# Mutating a minibinder against a bacterial flavoprotein domain-containing protein

The target is a bacterial flavoprotein domain-containing protein.

Target sequence: MFDILVLLPCTGNTIAKLANGITDTPALMAAKAHLRNNRPLLISLSTNDALGMNMKNIGILMNTKHIFFIPFAQDNPGKKPNSMISHTELLIPSIEAALEGRQIQPVIGGAPCVE

Starting minibinder sequence: GLKSMEDFVEFDPKEFSIEEQKEIFERQIKALKALIEFLKKKGKGKKLIEHLQNVIKKMEALLKKIEEEGLNEPVYIN

Modelled complex:
């Protein structure tokens, strides 16, 4: 059993399947095993439907023990109002926090990297 | 610290334009390269580094396909 599982990227269908207990891919089976064994799962969210139909699924996952997110935000609120992507420059600090059982903050909006 | 990591690329291209697919892969390749450099500085995770290098190589090949015609079927890398 690995110390952490990272879904990078985690796109809309994977988010929905994970939130609803569907394990029809190796990634989803690994996610179920990590959660059952109280091991951290780190999600790098990327979907154009985050604030649409997938909002409820994201809410389920955010309220699930041992699931952590790389901070994420709307990437183009003017033209893609439901789309959100992760600040992937925060991968390493997100991994470090998740290994300690902590969600790096802020989880939504995030402090962007100056570089 | 980080001793072992399991990672999966599971990408469904259907919701994304070619330009969006390109940006997602570019951002993730950059993040994985930074993770490799972090692990190298720590002197840890030689097998994990080799695994991540192989993942990046596969993602870079797919990025070229994205730039030419885009992806139209789900992609899985582990």
């Amino acid at each position: 059993m690995f110390d952490i599982l990272v879904l990078l990227p985690c796109t809309g269908n994977t988010i929905a399947k994970l939130a609803n207990g569907i394990t029809d891919t190796p990634a989803l089976m690994a996610a179920k095993a990590h959660l059952r064994n109280n091991r951290p799962l780190l999600i790098s969210l990327s979907t154009n439907d985050a604030l649409g139909m997938n909002m409820k699924n994201i809410g389920i996952l955010m309220n699930t023990k041992h699931i952590f997110f790389i901070p994420f935000a709307q990437d183009n609120p003017g033209k893609k109002p439901n789309s959100m992507i992760s600040h992937t420059e925060l991968l390493i600090p997100s991994i470090e926090a998740a290994l300690e059982g902590r969600q790096i903050q802020p989880v939504i909006g995030g402090a962007p990297c100056v570089e | 610290g980080l001793k072992s990591m399991e990672d999966f690329v599971e990408f469904d291209p259907k919701e994304f334009s070619i330009e969006e697919q390109k940006e997602i892969f570019e951002r993730q390749i950059k993040a994985l390269k930074a993770l490799i450099e972090f692990l190298k500085k720590k002197g840890k995770g030689k097998k994990l580094i080799e695994h991540l290098q192989n993942v990046i190589k596969k993602m870079e090949a797919l990025l070229k396909k994205i730039e030419e015609e885009g992806l139209n079927e789900p992609v899985y890398i582990n």

Every structure and binding outcome described here comes from computational prediction, not from measurement.

Step 1. The binder mutation D12Q reduces predicted binding relative to the starting design. In a binder loop, D12 hydrogen-bonds to target N13, whereas the longer glutamine lies against target T11 instead. Nearby, binder E10 loses its hold on target T25, and binder F11 leaves T11. The extra length may fit this loop poorly, and the mutation is dropped.

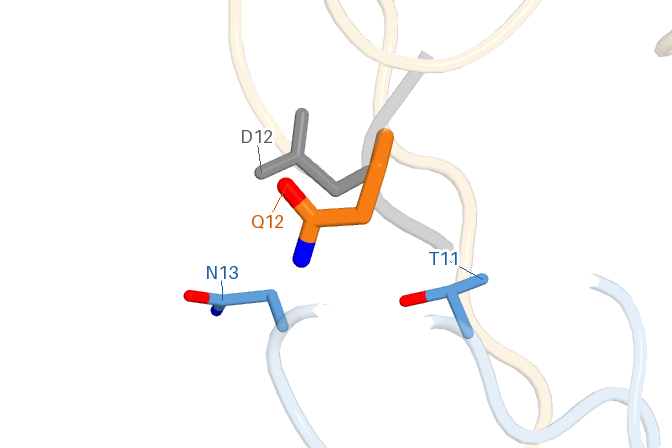
D12Q near target T11 and N13, with the old side chain in gray, the new one in orange and target residues in blue. The close-ups each come from a single predicted structure, whose polar contacts are dashed; the text goes by what most predictions agree on, which may be fewer bonds.

Step 2. Combining D12L and R27Q gives a poorer predicted binder than the starting design. Leucine still touches target N13 but cannot hydrogen-bond through its side chain. In the binder's first helix, R27 bonds to the backbone of target S86, while the shorter glutamine only grazes target T88. Either loss could be responsible, and neither mutation is kept.

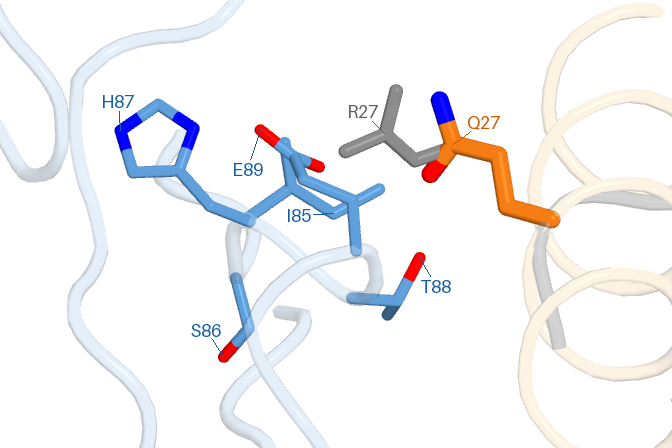
R27Q with target residues I85 through E89.

Step 3. With K3L and E15N, predicted binding is greatly reduced. Binder loop residue E15 hydrogen-bonds to target T47 and the backbones of target G12 and N48; the shorter asparagine retains only a bond from its own backbone to N48. Near the binder's N-terminus, position 3 loses its backbone bond to target D3, and L2 leaves target I95 and L99. The damage cannot be assigned to one mutation, and both are dropped.

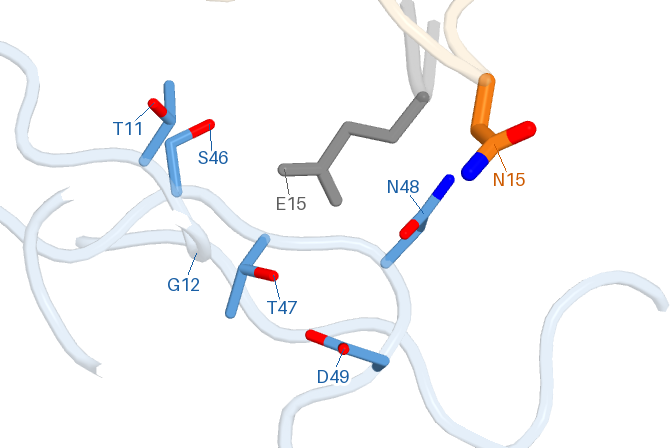
E15N with target T11, G12 and S46 through D49.

Step 4. D12N leaves predicted binding essentially unchanged. Asparagine stays against target N13, though without the hydrogen bond that aspartate makes. Neither that bond nor the negative charge therefore seems essential, and asparagine's similar shape may explain why it fares better than glutamine. The starting design remains the best design so far.

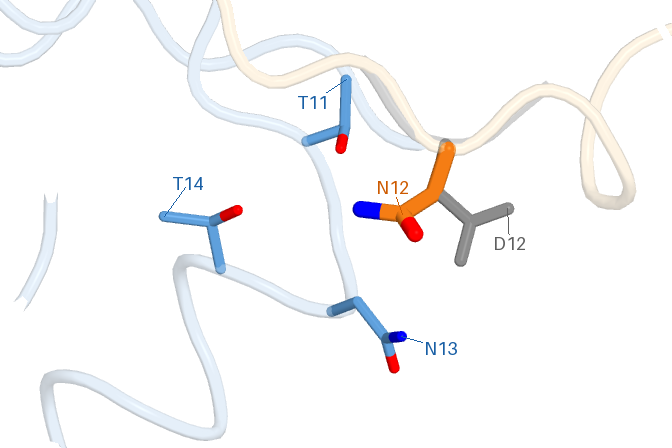
D12N with target T11, N13 and T14.

Step 5. The pair F8R and E15N ranks far worse, and the binder shifts on the target. F8, in the binder's first strand, pairs its backbone with target V6 and L8 and rests its ring against target L5, L7, P26, A27 and A30. Arginine makes no lasting contact, while binder N15 now bonds through its backbone to target K80. A charge plausibly suits this nonpolar patch badly, but E15N also appears in step 3, so F8R cannot be blamed alone. Both are discarded.

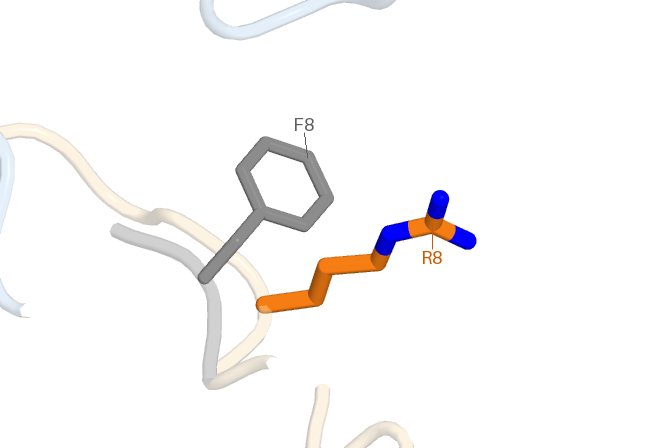
F8R with the old binder laid onto the new pose, where no target residue is close enough to be drawn.

Step 6. On its own, E15M is inferior by the score and is not kept. Methionine touches target N48 and preserves the backbone bond to it, but cannot reproduce glutamate's side-chain bonds to target G12, T47 and N48. Binder E20 also loses its bond to N48. Length without a polar tip appears insufficient among these target loops.

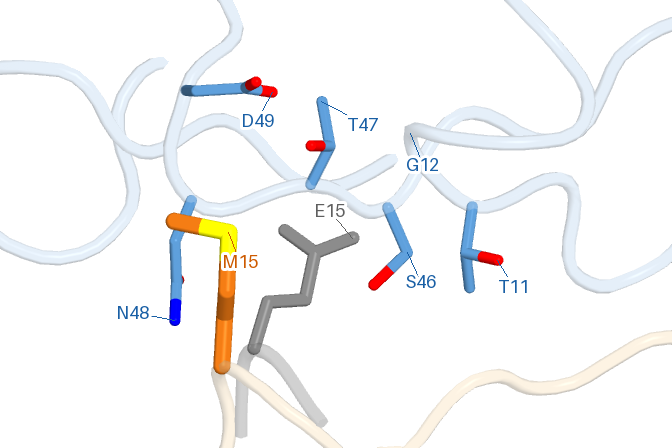
E15M with target T11, G12 and S46 through D49.

Step 7. F38L makes a poorer predicted binder. Both side chains reach from the binder's first helix to target I92, but with leucine there, binder L35 loses contact with target L91 and I95. The shorter, branched side chain may seat the helix less well against this hydrophobic surface. F38 stays.

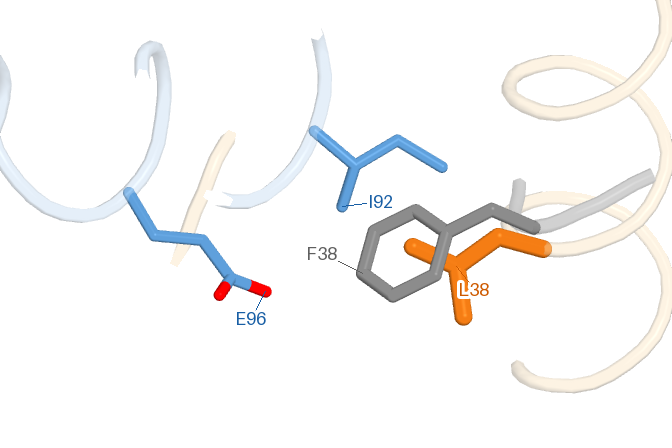
F38L with target I92 and E96.

Step 8. D7L improves predicted binding. In the binder's first strand, aspartate only brushes target L5 and V6, whereas leucine settles against V6. Replacing a poorly engaged charge with a hydrocarbon probably suits this nonpolar target strand. The gain comes despite lost hydrogen bonds from binder E6 to target H34 and from binder Q28 to the backbone of target L8. This becomes the best design so far, and later steps build on it.

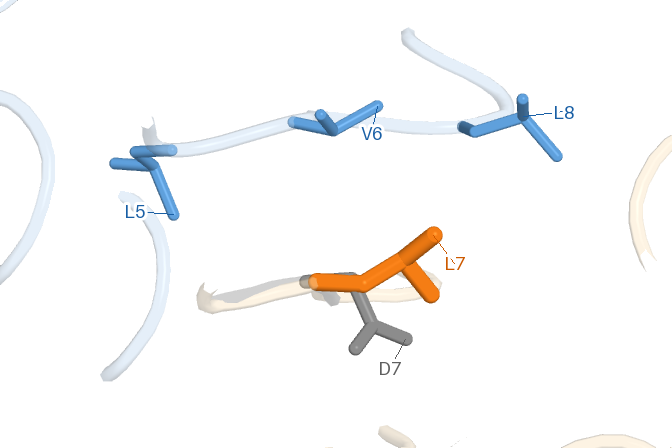
D7L with target L5, V6 and L8.

Step 9. Adding S4H and D12Y yields about the same rank as the D7L design. At the start of the binder strand, histidine keeps the backbone pairing with target D3 but gives up serine's other bonds to it and the contact with target F2. Tyrosine trades aspartate's bonds to target T11 and N13 for contact with N13 and a hydrogen bond to target K17. Gains and losses may cancel, and neither mutation is adopted.

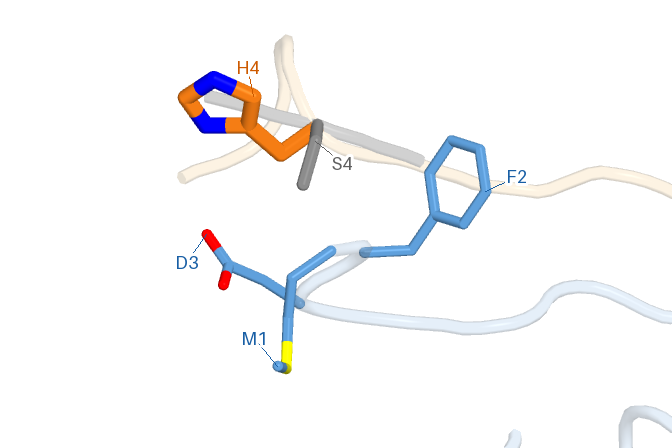
S4H with target M1, F2 and D3.

Step 10. With S4Y and F16Y, predicted binding is again unchanged. Binder Y4 preserves the contact with target F2 and the backbone bonds to target D3. In the binder loop, F16 lies against target T11, T47 and N48, while tyrosine, with its added hydroxyl, hydrogen-bonds to target S46 and T47. The new bonds bring no net benefit in this pair, which is set aside.

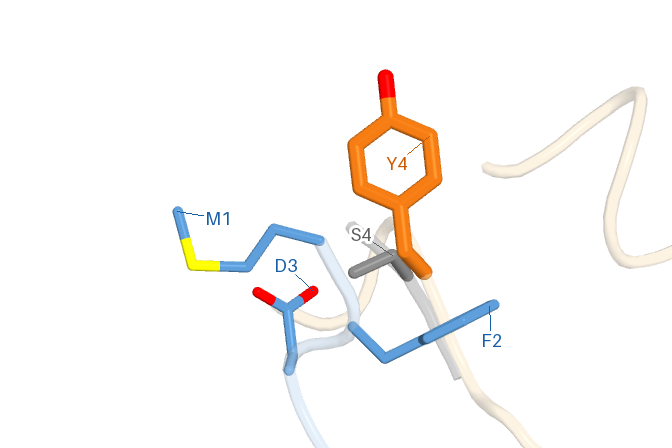
S4Y with target M1, F2 and D3.

Step 11. E6L is level with the best design so far by the score. Like glutamate, leucine touches target F2 and pairs its backbone with target I4 and V6, although it loses contact with target L5. Removing this charge from the binder strand is evidently not enough to help, and E6 stays.

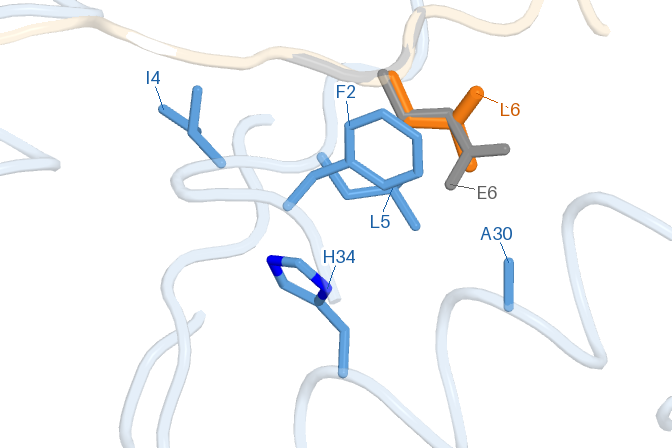
E6L with target F2, I4, L5, A30 and H34.

Step 12. Introducing E6R and F38R makes neither a better nor a poorer predicted binder. Binder R6 keeps the strand pairing and the contact with target F2. Binder R38 still lies against target I92 and adds a salt bridge to target E96. Its long chain and charged tip may together stand in for the phenyl ring, although the second mutation clouds that inference. Neither is carried forward.

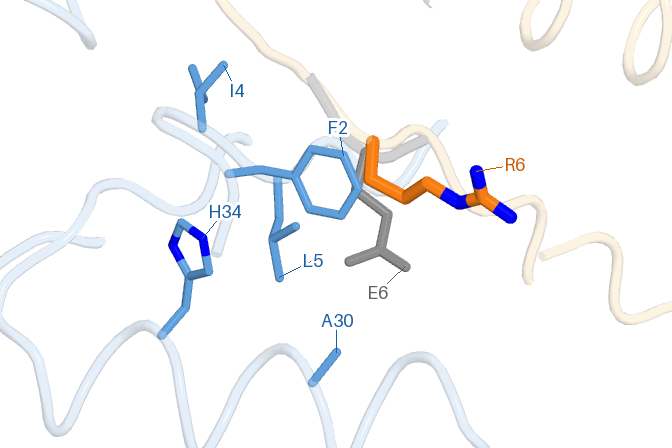
E6R with target F2, I4, L5, A30 and H34.

Step 13. Together, E6M and Q28S are superior by the score and join D7L in the best design so far. Methionine keeps glutamate's contacts with target F2 and L5 and its backbone pairing. In the binder helix, Q28 presses against target L8 and P9, which serine scarcely reaches. Meanwhile, binder F8 gains contact with target L7, and binder V9 and E10 engage target P9, E10 through its backbone. A smaller residue at 28 may let the strand settle, but similar contacts appear in step 11 without a gain, and neither mutation is tested alone.

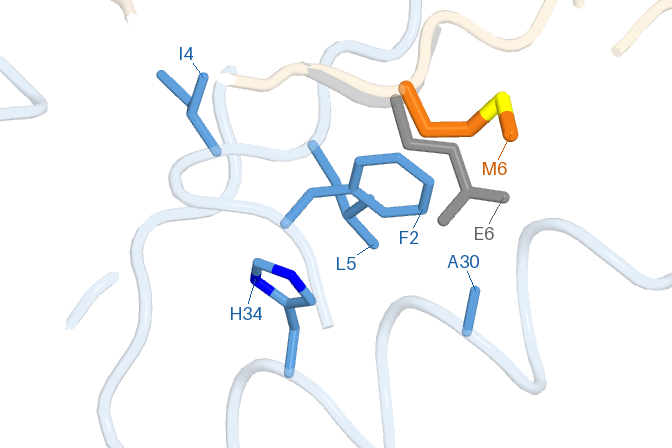
E6M with target F2, I4, L5, A30 and H34.

Step 14. M6R leaves predicted binding where the new best design has it. Arginine loses contact with target L5 but keeps target F2 and the backbone bonds to target I4 and V6. This tolerance suggests that binder position 6 contributes mainly through its backbone, and that Q28S may matter more in step 13. M6 is retained.

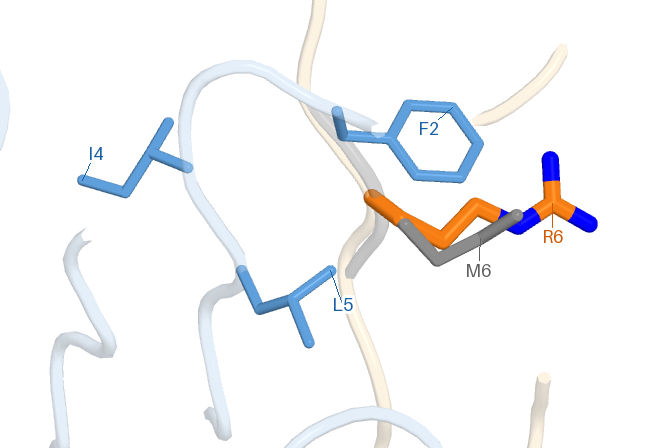
M6R with target F2, I4 and L5.

Step 15. F8Y ranks about the same and is not adopted. Tyrosine reproduces phenylalanine's contacts with target L5, L7, A27 and A30, along with its strand pairing. The patch appears to accommodate the hydroxyl without offering it a partner.

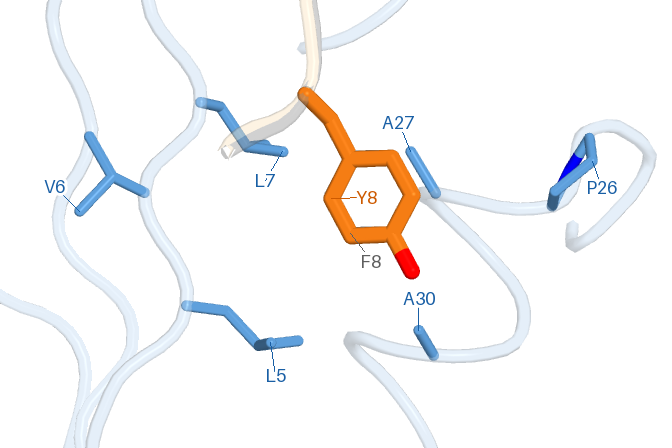
F8Y with target L5, V6, L7, P26, A27 and A30.

Step 16. The combination of L7F and F8M also leaves predicted binding unchanged. The larger binder F7 reaches target L91 as well as V6. Binder M8 keeps the backbone pairing and most of the nonpolar patch, but loses target L7. Both positions seem to accept other hydrophobic shapes, and the design stays as it is.

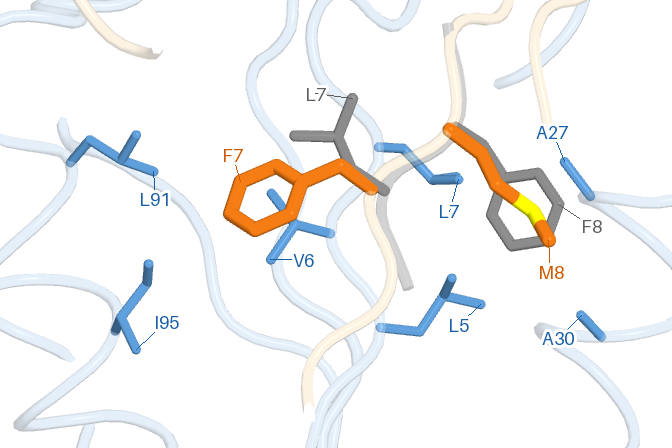
L7F and F8M with target L5, V6, L7, A27, A30, L91 and I95.

Step 17. F8G ranks level with the best design so far. Glycine gives up all of the ring's contacts, yet the backbone bonds to target V6 and L8 persist. Binder M6 now reaches target A30, and binder E10 and F11 regain target T25 and P9, respectively. Strand pairing, perhaps helped by these neighbors, appears to matter more here than the ring. With no gain, F8 is kept.

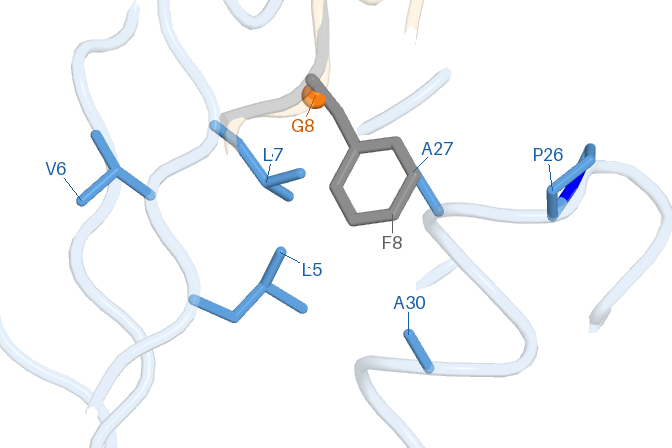
F8G with target L5, V6, L7, P26, A27 and A30.

Step 18. With L7V and E15Q, the design is an equivalent predicted binder. Valine makes only glancing contact with target V6 and L8, but leaves binder position 7 nonpolar. Glutamine loses the bonds to target G12 and T47 while still hydrogen-bonding to target N48. Set beside the asparagine and methionine variants, this suggests that length and polarity together matter more at position 15 than charge. Neither mutation is kept.

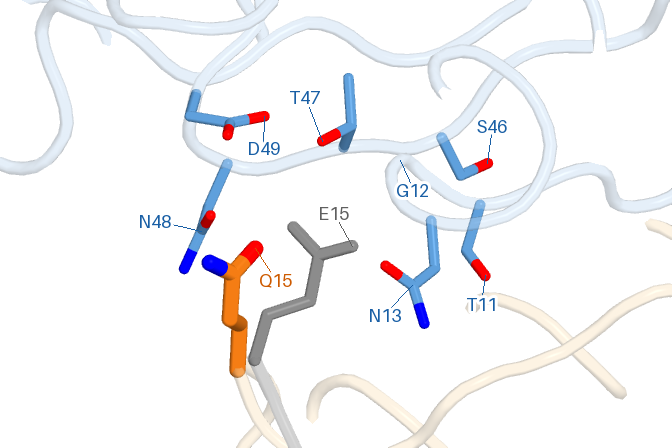
E15Q with target T11 through N13 and S46 through D49.

Step 19. S28G produces no clear change in predicted binding. Serine only skims target L8 and P9, and glycine only L8. Binder F11 gains contact with P9, while binder L32 loses L8. The serine hydroxyl seems dispensable, consistent with small size being the useful feature, and S28 stays.

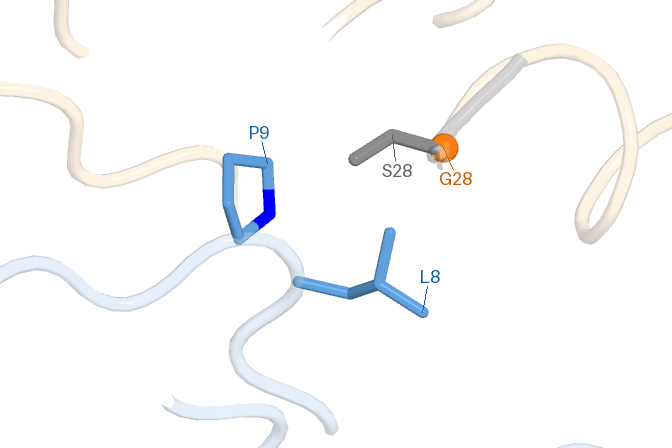
S28G with target L8 and P9.

The best design overall is that of step 13, carrying E6M, D7L and Q28S. It ranks far better than the starting design, and its interface is predicted with confidence.

Final sequence: GLKSMMLFVEFDPKEFSIEEQKEIFERSIKALKALIEFLKKKGKGKKLIEHLQNVIKKMEALLKKIEEEGLNEPVYIN

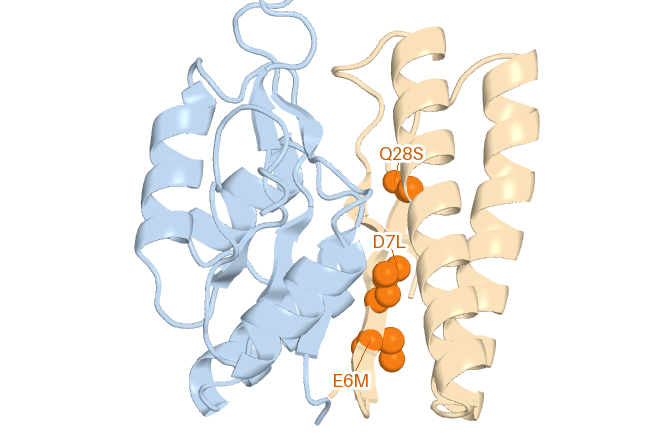
The final complex, with the target in pale blue, the binder in pale orange and side chains that differ from the start as orange spheres.

The predictions favor a binder whose strand, at positions 4 to 10, pairs its backbone with the target between D3 and T11. Position 7 does best with a nonpolar side chain against target V6, and replacing aspartate there with leucine is the only gain traced to a single mutation. Positions 4, 6 and 8 accept varied side chains while the pairing holds. Arginine at 8 is best avoided, although it is tested only alongside E15N.

In the following binder loop, the predictions favor a long polar residue, glutamate or glutamine, at position 15 near target N48. Methionine there reduces predicted binding, and both designs containing asparagine rank far worse. Position 12, beside target N13, accepts aspartate or asparagine, and tyrosine in a paired change. Glutamine is disfavored, and leucine is doubtful.

Along the binder helix, the favored arrangement keeps R27 bonded to the backbone of target S86 and L35 against target L91 and I95, though neither is tested alone. A small residue at 28 appears to suit target L8 and P9. Position 38, over target I92, favors phenylalanine, or possibly arginine reaching target E96, rather than leucine. Throughout, extra hydrogen bonds or salt bridges do not by themselves ensure better predicted binding; the predictions favor intact strand pairing, with nonpolar side chains on the target's hydrophobic face and polar ones at its loops.